# Nanobody recognition of a helical surface on a Diaporthe CFEM protein

The surface covered by this nanobody belongs to a CFEM domain-containing protein from the fungus Diaporthe. It consists mainly of two helical stretches and an adjoining loop. One stretch presents a lysine beside a group of alanines, the other is more polar, with aspartate, serine, glutamine and asparagine, and the loop contributes glycine, threonine and valine.

Target sequence: MKFSNQTPTLPTVKMQFKTLFSLSVAIVGAIAADEDPLSQLPECAKSKLTAAFQATGCTSQTDTACWCPNADLKSSVQNVVGGTTVCTSADDRKLIGDLWNEKCPDNTITIA

Starting nanobody sequence: QVQLVESGGGMVQPGGSLRLSCAASGFTFGESNWSWVRRAPGKGPEWVSDINAATGTEWYADSVKGRFTISRDNAKNTLYLQMNSLKPEDTALYYCARDDFSGGKFKIHWGQGTQVTVSS

Predicted starting complex, target first:
Amino acid sequence: MKFSNQTPTLPTVKMQFKTLFSLSVAIVGAIAADEDPLSQLPECAKSKLTAAFQATGCTSQTDTACWCPNADLKSSVQNVVGGTTVCTSADDRKLIGDLWNEKCPDNTITIA
Amino acid sequence: QVQLVESGGGMVQPGGSLRLSCAASGFTFGESNWSWVRRAPGKGPEWVSDINAATGTEWYADSVKGRFTISRDNAKNTLYLQMNSLKPEDTALYYCARDDFSGGKFKIHWGQGTQVTVSS
Repeated sequence: MKFSNQTPTLPTVKMQFKTLFSLSVAIVGAIAADEDPLSQLPECAKSKLTAAFQATGCTSQTDTACWCPNADLKSSVQNVVGGTTVCTSADDRKLIGDLWNEKCPDNTITIA
Repeated sequence: QVQLVESGGGMVQPGGSLRLSCAASGFTFGESNWSWVRRAPGKGPEWVSDINAATGTEWYADSVKGRFTISRDNAKNTLYLQMNSLKPEDTALYYCARDDFSGGKFKIHWGQGTQVTVSS
């Protein structure tokens, strides 16, 4: 019986399924890696900082001119970085502070 | 000296309501954020809601949007959380917390918490 070509899951399709799953992840990852600061956050902080971003009224995460000067957002980031009420891992808190200072170099926070 | 005291917790059935209070002393209400944070049994802290005491801007975790309302009374130095349509997954120890920038240092104060239990 011939190889059924309806499952080009043979080596190429197996690569294709992995590539398709990787492509789906890569499409999401490419969008996220391309600029979404919220997608880079540790899970502990995503709820709070996404909500704080939404409260800014800014429509784009790439529009740093809109959200970097926002005092409520900065205060929320400082709250997450400065204590353990949201993120208990020091590495997570440092990552969040470093991300803010990278995106908002003219409006930095102190990372303890 | 800053003190935060939560109250208003209790046991309710699913779909019920509770109103939590957090009385503060030793603060001047103003430009700092207030927070409600909860800890379910065996879990780490989960942020619930913030309010900026000066501006009144509020924001909420997705899990509580439309059911919970944060508010404050600056004259009484009191923070509130109105909790409606309560679900078993809202069962937790609820803390208020407040940012403190005094002494040139940032720190967060929180109280001992008030227990909310939602079960049939």

All structures and binding effects described here are computed, and none of these nanobodies has been made or assayed. Residues are numbered sequentially along each chain, not by an antibody convention.

In the starting model, the binder's CDR2 lies over target Lys48, the nearby alanines and Asp72. CDR1 reaches target Ser75, CDR3 gathers around target Asn79, and framework residues meet both the first helix and the loop. Each candidate is made from the baseline, the best design up to that point, and compared with it. The starting nanobody is the first baseline.

## 1. Asn52 to Asp

Mutating Asn52 to Asp in the binder's CDR2 is predicted to diminish binding sharply. The asparagine forms a hydrogen bond with target Asp72, whereas the candidate cannot be placed reliably on the target. Aspartate has almost the same shape but lacks the amide donor, and it would set one negative charge against another, a likely cause of the loss.

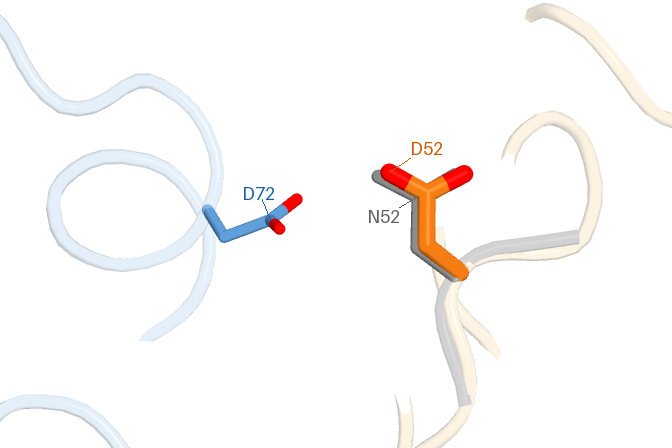
Asn52 to Asp, overlaid on the baseline's pose beside target Asp72, with the old side chain in gray, the new one in orange and the target residue in blue. These views use one predicted model apiece and draw its polar contacts as dashes; the description keeps to bonds found in a majority of the models.

## 2. Trp34 to Met

This candidate changes Trp34 to Met in CDR1 and is predicted to diminish binding greatly. The tryptophan has no persistent contact with the target, and the candidate's binding mode is uncertain, so contacts do not explain the result. This position usually faces the nanobody's core, and an indirect effect on CDR1 is possible in this sequence context.

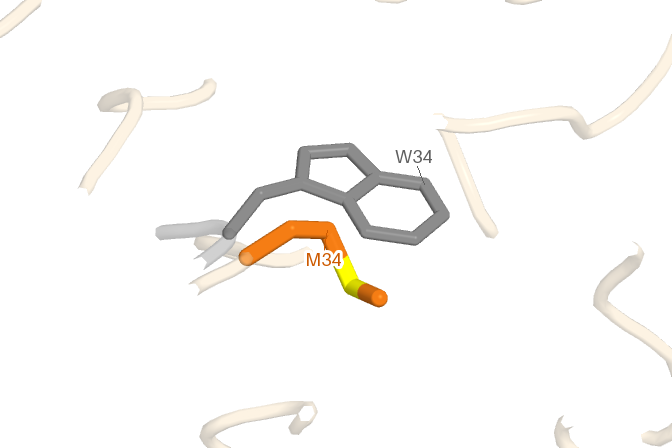
Trp34 to Met in the binder, with no target residue near enough to be drawn.

## 3. Phe106 to Tyr

In CDR3, Phe106 to Tyr is predicted to diminish binding. The phenylalanine ring rests against target Gln78, Asn79 and Gly82, where glycine's lack of a side chain allows a close approach to the helix. No dependable arrangement emerges for the tyrosine candidate. Its added hydroxyl may crowd the surface or be buried without a partner.

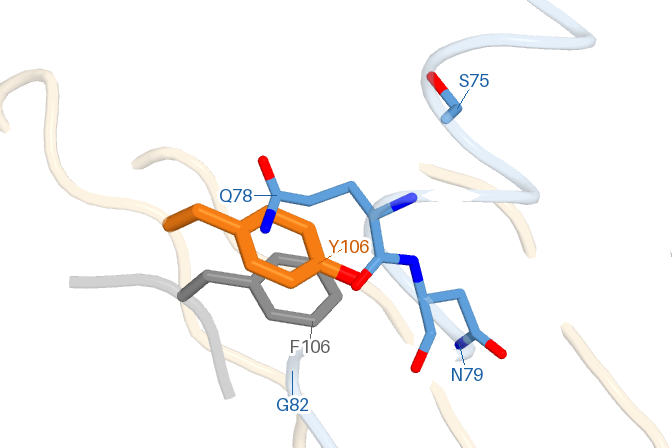
Phe106 to Tyr beside target Ser75, Gln78, Asn79 and Gly82.

## 4. Phe106 to Gln

At the same binder position, Phe106 to Gln is predicted to diminish binding severely. The ring that covers target Gln78, Asn79 and Gly82 is gone, and the complex becomes poorly defined. Since tyrosine costs less, a flat aromatic face probably suits this patch better than a flexible polar chain does.

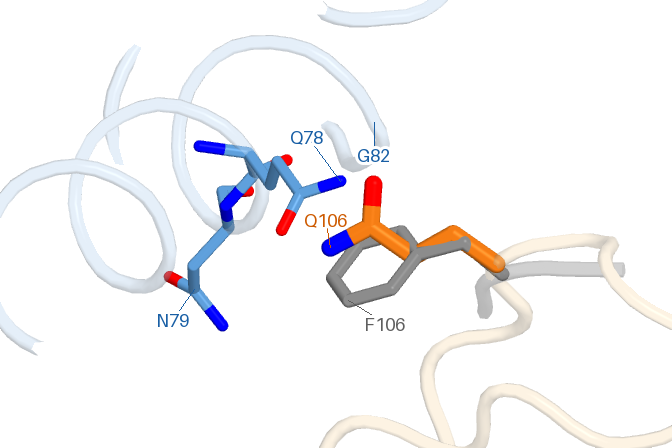
Phe106 to Gln beside target Gln78, Asn79 and Gly82.

## 5. Trp59 to Met

The CDR2 mutation Trp59 to Met is predicted to diminish binding by a wide margin. Tryptophan spans the helical stretches, touching target Ala51, Ala52 and Ala55 on one side and Asp72 on the other. Methionine's contacts cannot be assigned with confidence. Although hydrophobic, it is narrow and flexible, and probably cannot cover the shallow alanine patch as an indole does.

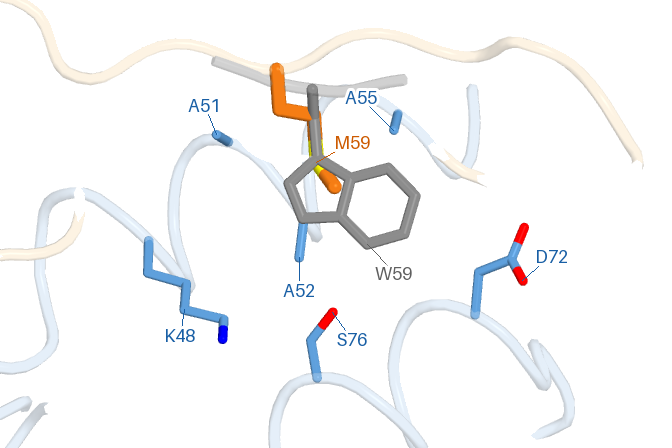
Trp59 to Met among target Lys48, Ala51, Ala52, Ala55, Asp72 and Ser76.

## 6. Trp59 to Phe, Phe101 to Thr and Ile108 to Tyr

Combining Trp59 to Phe in CDR2 with Phe101 to Thr and Ile108 to Tyr in CDR3 is predicted to diminish binding strongly. In the baseline, Trp59 covers the alanine patch, Phe101 only grazes target Gln78, and Ile108 leans on target Asn79. The candidate has no well-defined bound position. A smaller ring at 59 or a bulkier group at 108 could spoil the fit, but the individual effects cannot be separated.

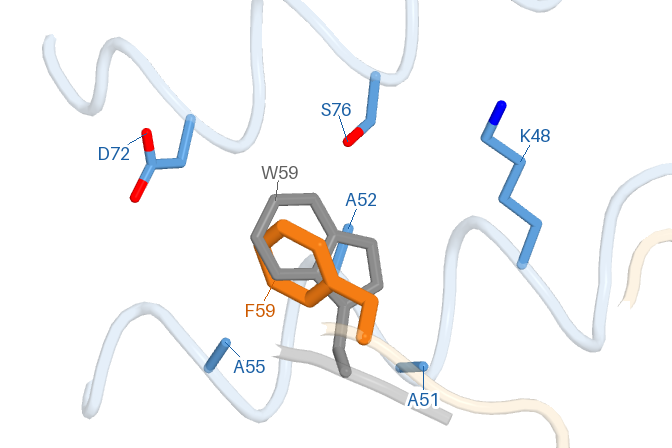
Trp59 to Phe among target Lys48, Ala51, Ala52, Ala55, Asp72 and Ser76.

## 7. Asp99 to Ser

Changing Asp99 to Ser in CDR3 is predicted to diminish binding substantially. The aspartate lies against target Asn79 and hydrogen-bonds to it, a natural pairing of a carboxylate with an amide-bearing residue. The candidate's placement is uncertain, but the shorter, neutral serine probably cannot supply both the bond and the close fit.

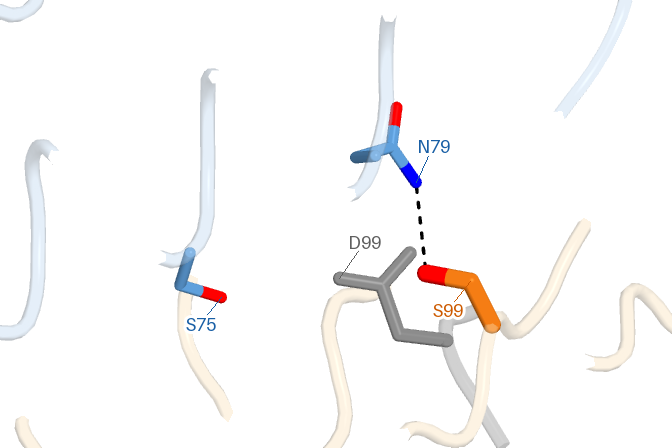
Asp99 to Ser near target Ser75 and Asn79.

## 8. Asn33 to Ser, Trp59 to Pro and Asp99 to Asn

This candidate carries Asn33 to Ser, Trp59 to Pro and Asp99 to Asn, one in each CDR, and the set is predicted to diminish binding heavily. The original residues engage target Ser75, the alanine patch and Asn79, respectively, and no trustworthy complex shows what their replacements do. Proline removes the indole and may distort the backbone, serine shortens the reach at 33, and asparagine removes the charge at 99. Any of these could contribute.

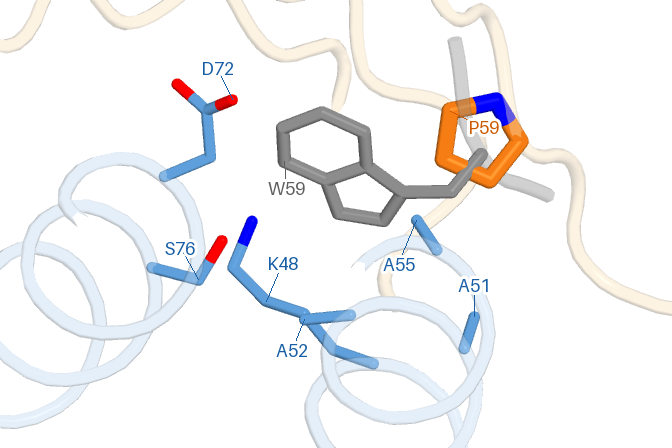
Trp59 to Pro among target Lys48, Ala51, Ala52, Ala55, Asp72 and Ser76.

## 9. Ser35 to Gly, Thr57 to His and Phe106 to Tyr

The combination of Ser35 to Gly in CDR1, Thr57 to His in CDR2 and Phe106 to Tyr in CDR3 is predicted to diminish binding greatly. In the baseline, Ser35 brushes target Lys48 and Asn79, Thr57 hydrogen-bonds to target Asp72, and Phe106 covers the helix at target Gly82. The new contacts are unresolved. Tyrosine alone is less damaging, which suggests a further cost from glycine's flexibility, histidine's bulk or both.

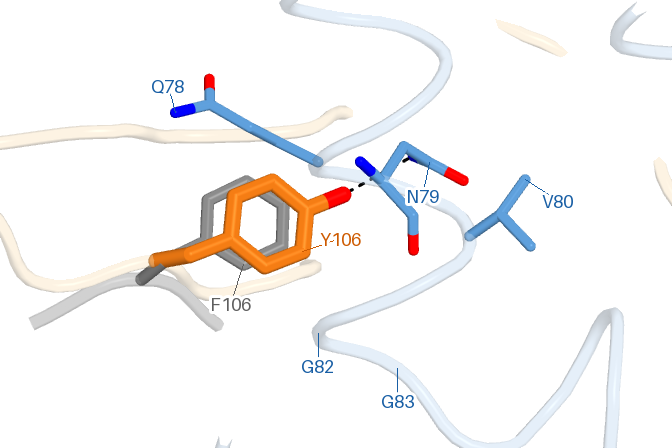
Phe106 to Tyr beside target Gln78, Asn79, Val80, Gly82 and Gly83.

## 10. Asn33 to Leu, Trp34 to Met and Thr57 to Ser

Joining Asn33 to Leu and Trp34 to Met in CDR1 with Thr57 to Ser in CDR2 is predicted to boost binding greatly. This candidate replaces the starting nanobody as the baseline, and all three mutations are carried forward.

Binder position 33 trades a hydrogen bond to target Ser75 for leucine's close contact with target Asn79. Ser57 keeps the hydrogen bond to target Asp72 without threonine's additional packing, and the binder's unchanged Thr55 now settles against Asp72 and hydrogen-bonds to it too. Met34, like the tryptophan before it, has no lasting contact with the target.

Leucine may improve the fit against the helix, while losing a methyl group at 57 may let CDR2 close around the carboxylate. Neither mutation is examined alone, so the credit belongs to the set. Trp34 to Met, very unfavorable by itself in candidate 2, is evidently tolerated or offset in this company.

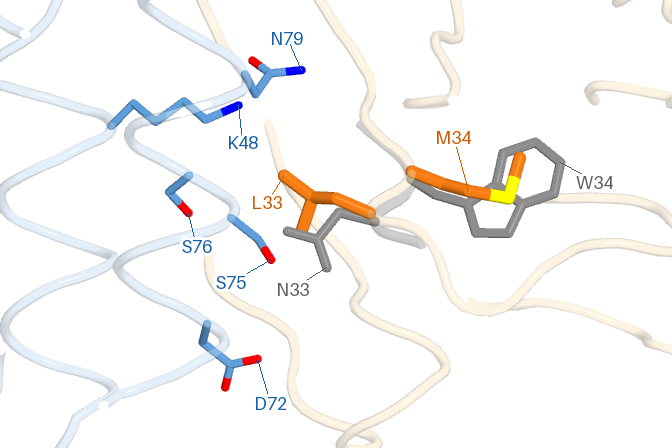
Asn33 to Leu and Trp34 to Met, with target Lys48, Asp72, Ser75, Ser76 and Asn79.

## 11. Trp59 to Met

Applied to the new baseline, Trp59 to Met is again predicted to diminish binding sharply. The binder loses the indole lying across the target's alanines and Asp72, and its position becomes uncertain. The same result in two backgrounds suggests that the gains nearby do not replace this broad contact.

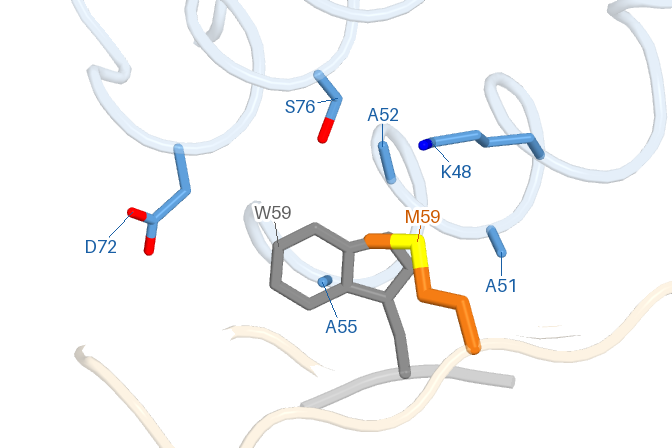
Trp59 to Met with target Lys48, Ala51, Ala52, Ala55, Asp72 and Ser76.

## 12. Asp50 to His

Asp50 to His, in CDR2, is predicted to diminish binding severely. The aspartate forms a salt bridge with target Lys48, while the histidine candidate yields no convincing complex. Histidine is larger and mostly neutral, so the loss of charge pairing is a likely explanation, perhaps compounded by crowding.

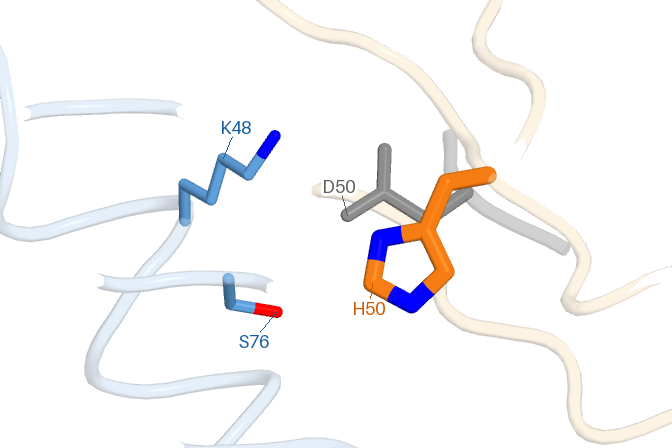
Asp50 to His, overlaid on the baseline's pose near target Lys48 and Ser76.

## 13. Asp99 to Ser

In the current baseline, the CDR3 mutation Asp99 to Ser is predicted to diminish binding strongly, as it does in the starting design. This time the new contacts can be read: serine retains a hydrogen bond to target Asn79 but no longer fits closely against it.

Other parts of the binder shift too. Phe101 gains contact with target Ser75 and Phe106 with target Gly83, but Leu33 leaves target Asn79, Pro45 leaves target Thr88, and Thr55 loses its hydrogen bond to target Asp72. Aspartate thus appears to help seat the wider interface, which a hydrogen bond alone does not ensure.

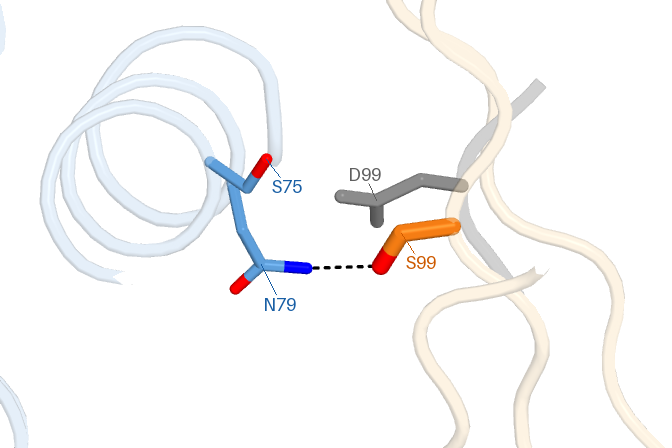
Asp99 to Ser beside target Ser75 and Asn79.

## 14. Glu58 to Ile

Mutating Glu58 to Ile in CDR2 is predicted to boost binding, and the candidate becomes the baseline. Neither side chain touches the target consistently, so direct contacts do not account for the gain. Isoleucine favors extended strands and might steady its binder neighbors Ser57 and Trp59. Removing a negative charge from the region facing target Asp72 might also help.

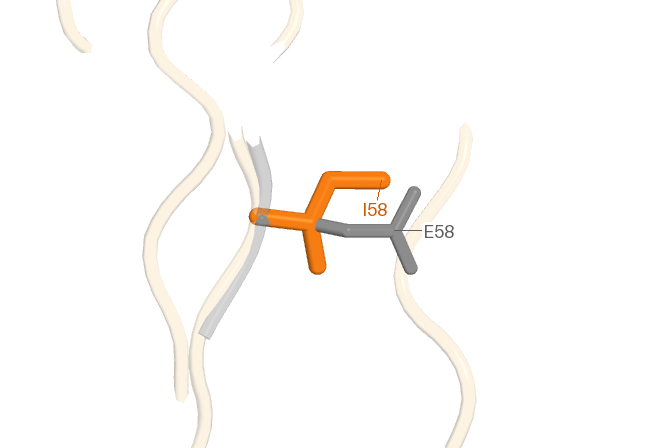
Glu58 to Ile in the binder, with no target residue close enough to appear.

## 15. Ser35 to Arg, Thr55 to Val and Phe106 to Leu

Introducing Ser35 to Arg, Thr55 to Val and Phe106 to Leu across the three CDRs is predicted to diminish binding greatly. The candidate lacks a reliable binding mode, and each mutation has a plausible cost. Arginine puts a long cation where serine only skims target Lys48 and Asn79. Valine lacks the hydroxyl that threonine can offer target Asp72, and leucine removes the ring over target Gln78, Asn79 and Gly82. No single cause can be assigned.

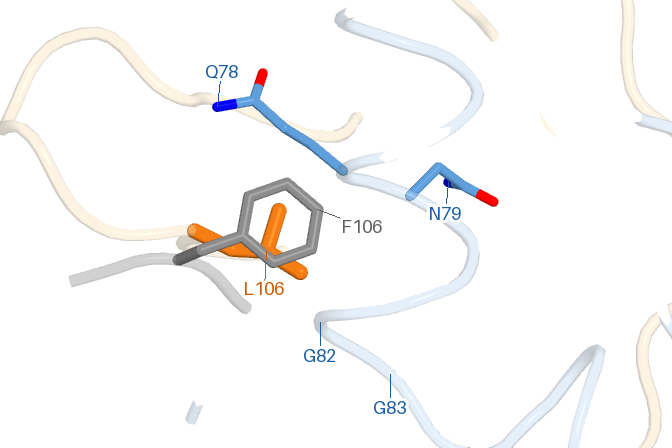
Phe106 to Leu beside target Gln78, Asn79, Gly82 and Gly83.

## 16. Asp50 to Gln

The CDR2 mutation Asp50 to Gln is predicted to diminish binding by a large margin. The salt bridge to target Lys48 is no longer possible, and the bound arrangement is unclear. Glutamine and histidine can both form hydrogen bonds, yet neither substitutes for aspartate, which points to a need for a compact, negatively charged side chain.

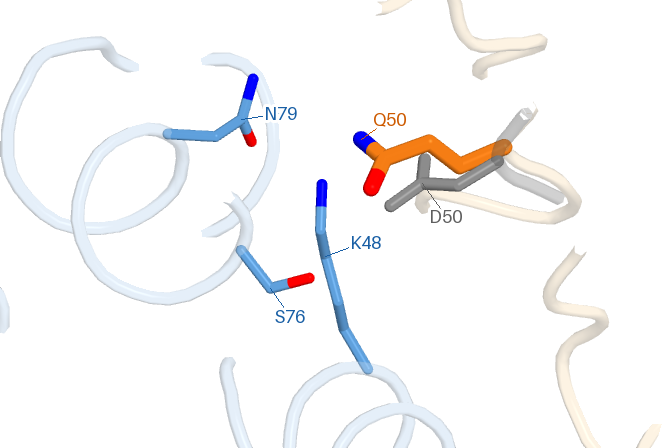
Asp50 to Gln, overlaid on the baseline's pose near target Lys48, Ser76 and Asn79.

## What the predictions favor

The best design overall is candidate 14, predicted to bind far better than the starting nanobody. It carries Asn33 to Leu, Trp34 to Met, Thr57 to Ser and Glu58 to Ile, and its interface is modelled with confidence.

Final nanobody sequence: QVQLVESGGGMVQPGGSLRLSCAASGFTFGESLMSWVRRAPGKGPEWVSDINAATGSIWYADSVKGRFTISRDNAKNTLYLQMNSLKPEDTALYYCARDDFSGGKFKIHWGQGTQVTVSS

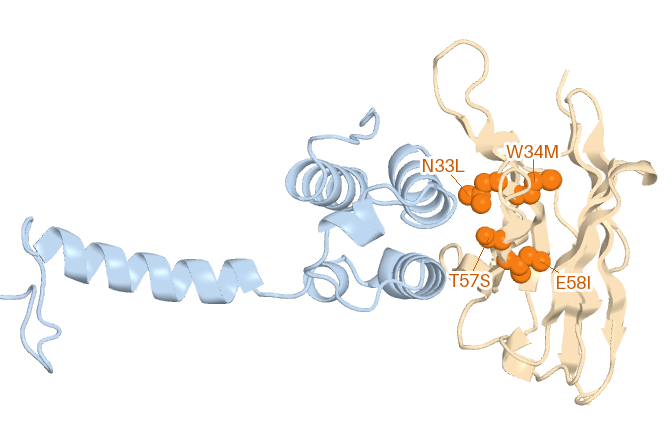
The whole final complex, with the target in pale blue, the binder in pale orange and the side chains that differ from the start as orange spheres.

At the target's polar sites, the predictions favor short, complementary side chains. Binder Asp50 supplies a negative charge for target Lys48, and the neutral hydrogen-bonding residues Asn52, Thr55 and Ser57 surround target Asp72. Binder Asp99 engages target Asn79, with the aliphatic Leu33 and Ile108 alongside.

Where the target's residues are small, the predictions favor aromatic faces: Trp59 over the alanine patch and Phe106 beside target Gly82. The binder's framework extends the nonpolar contact, with Trp47 on the first helix and Val37, Pro45 and Trp110 around target Thr85, although no candidate varies these positions.

The changes to avoid are removing the carboxylate at binder position 50 or 99, adding one at 52, shrinking Trp59, and making Phe106 more polar. Away from direct contact, the predictions favor isoleucine over glutamate at 58, and they support Met34 only in the company of Leu33 and Ser57.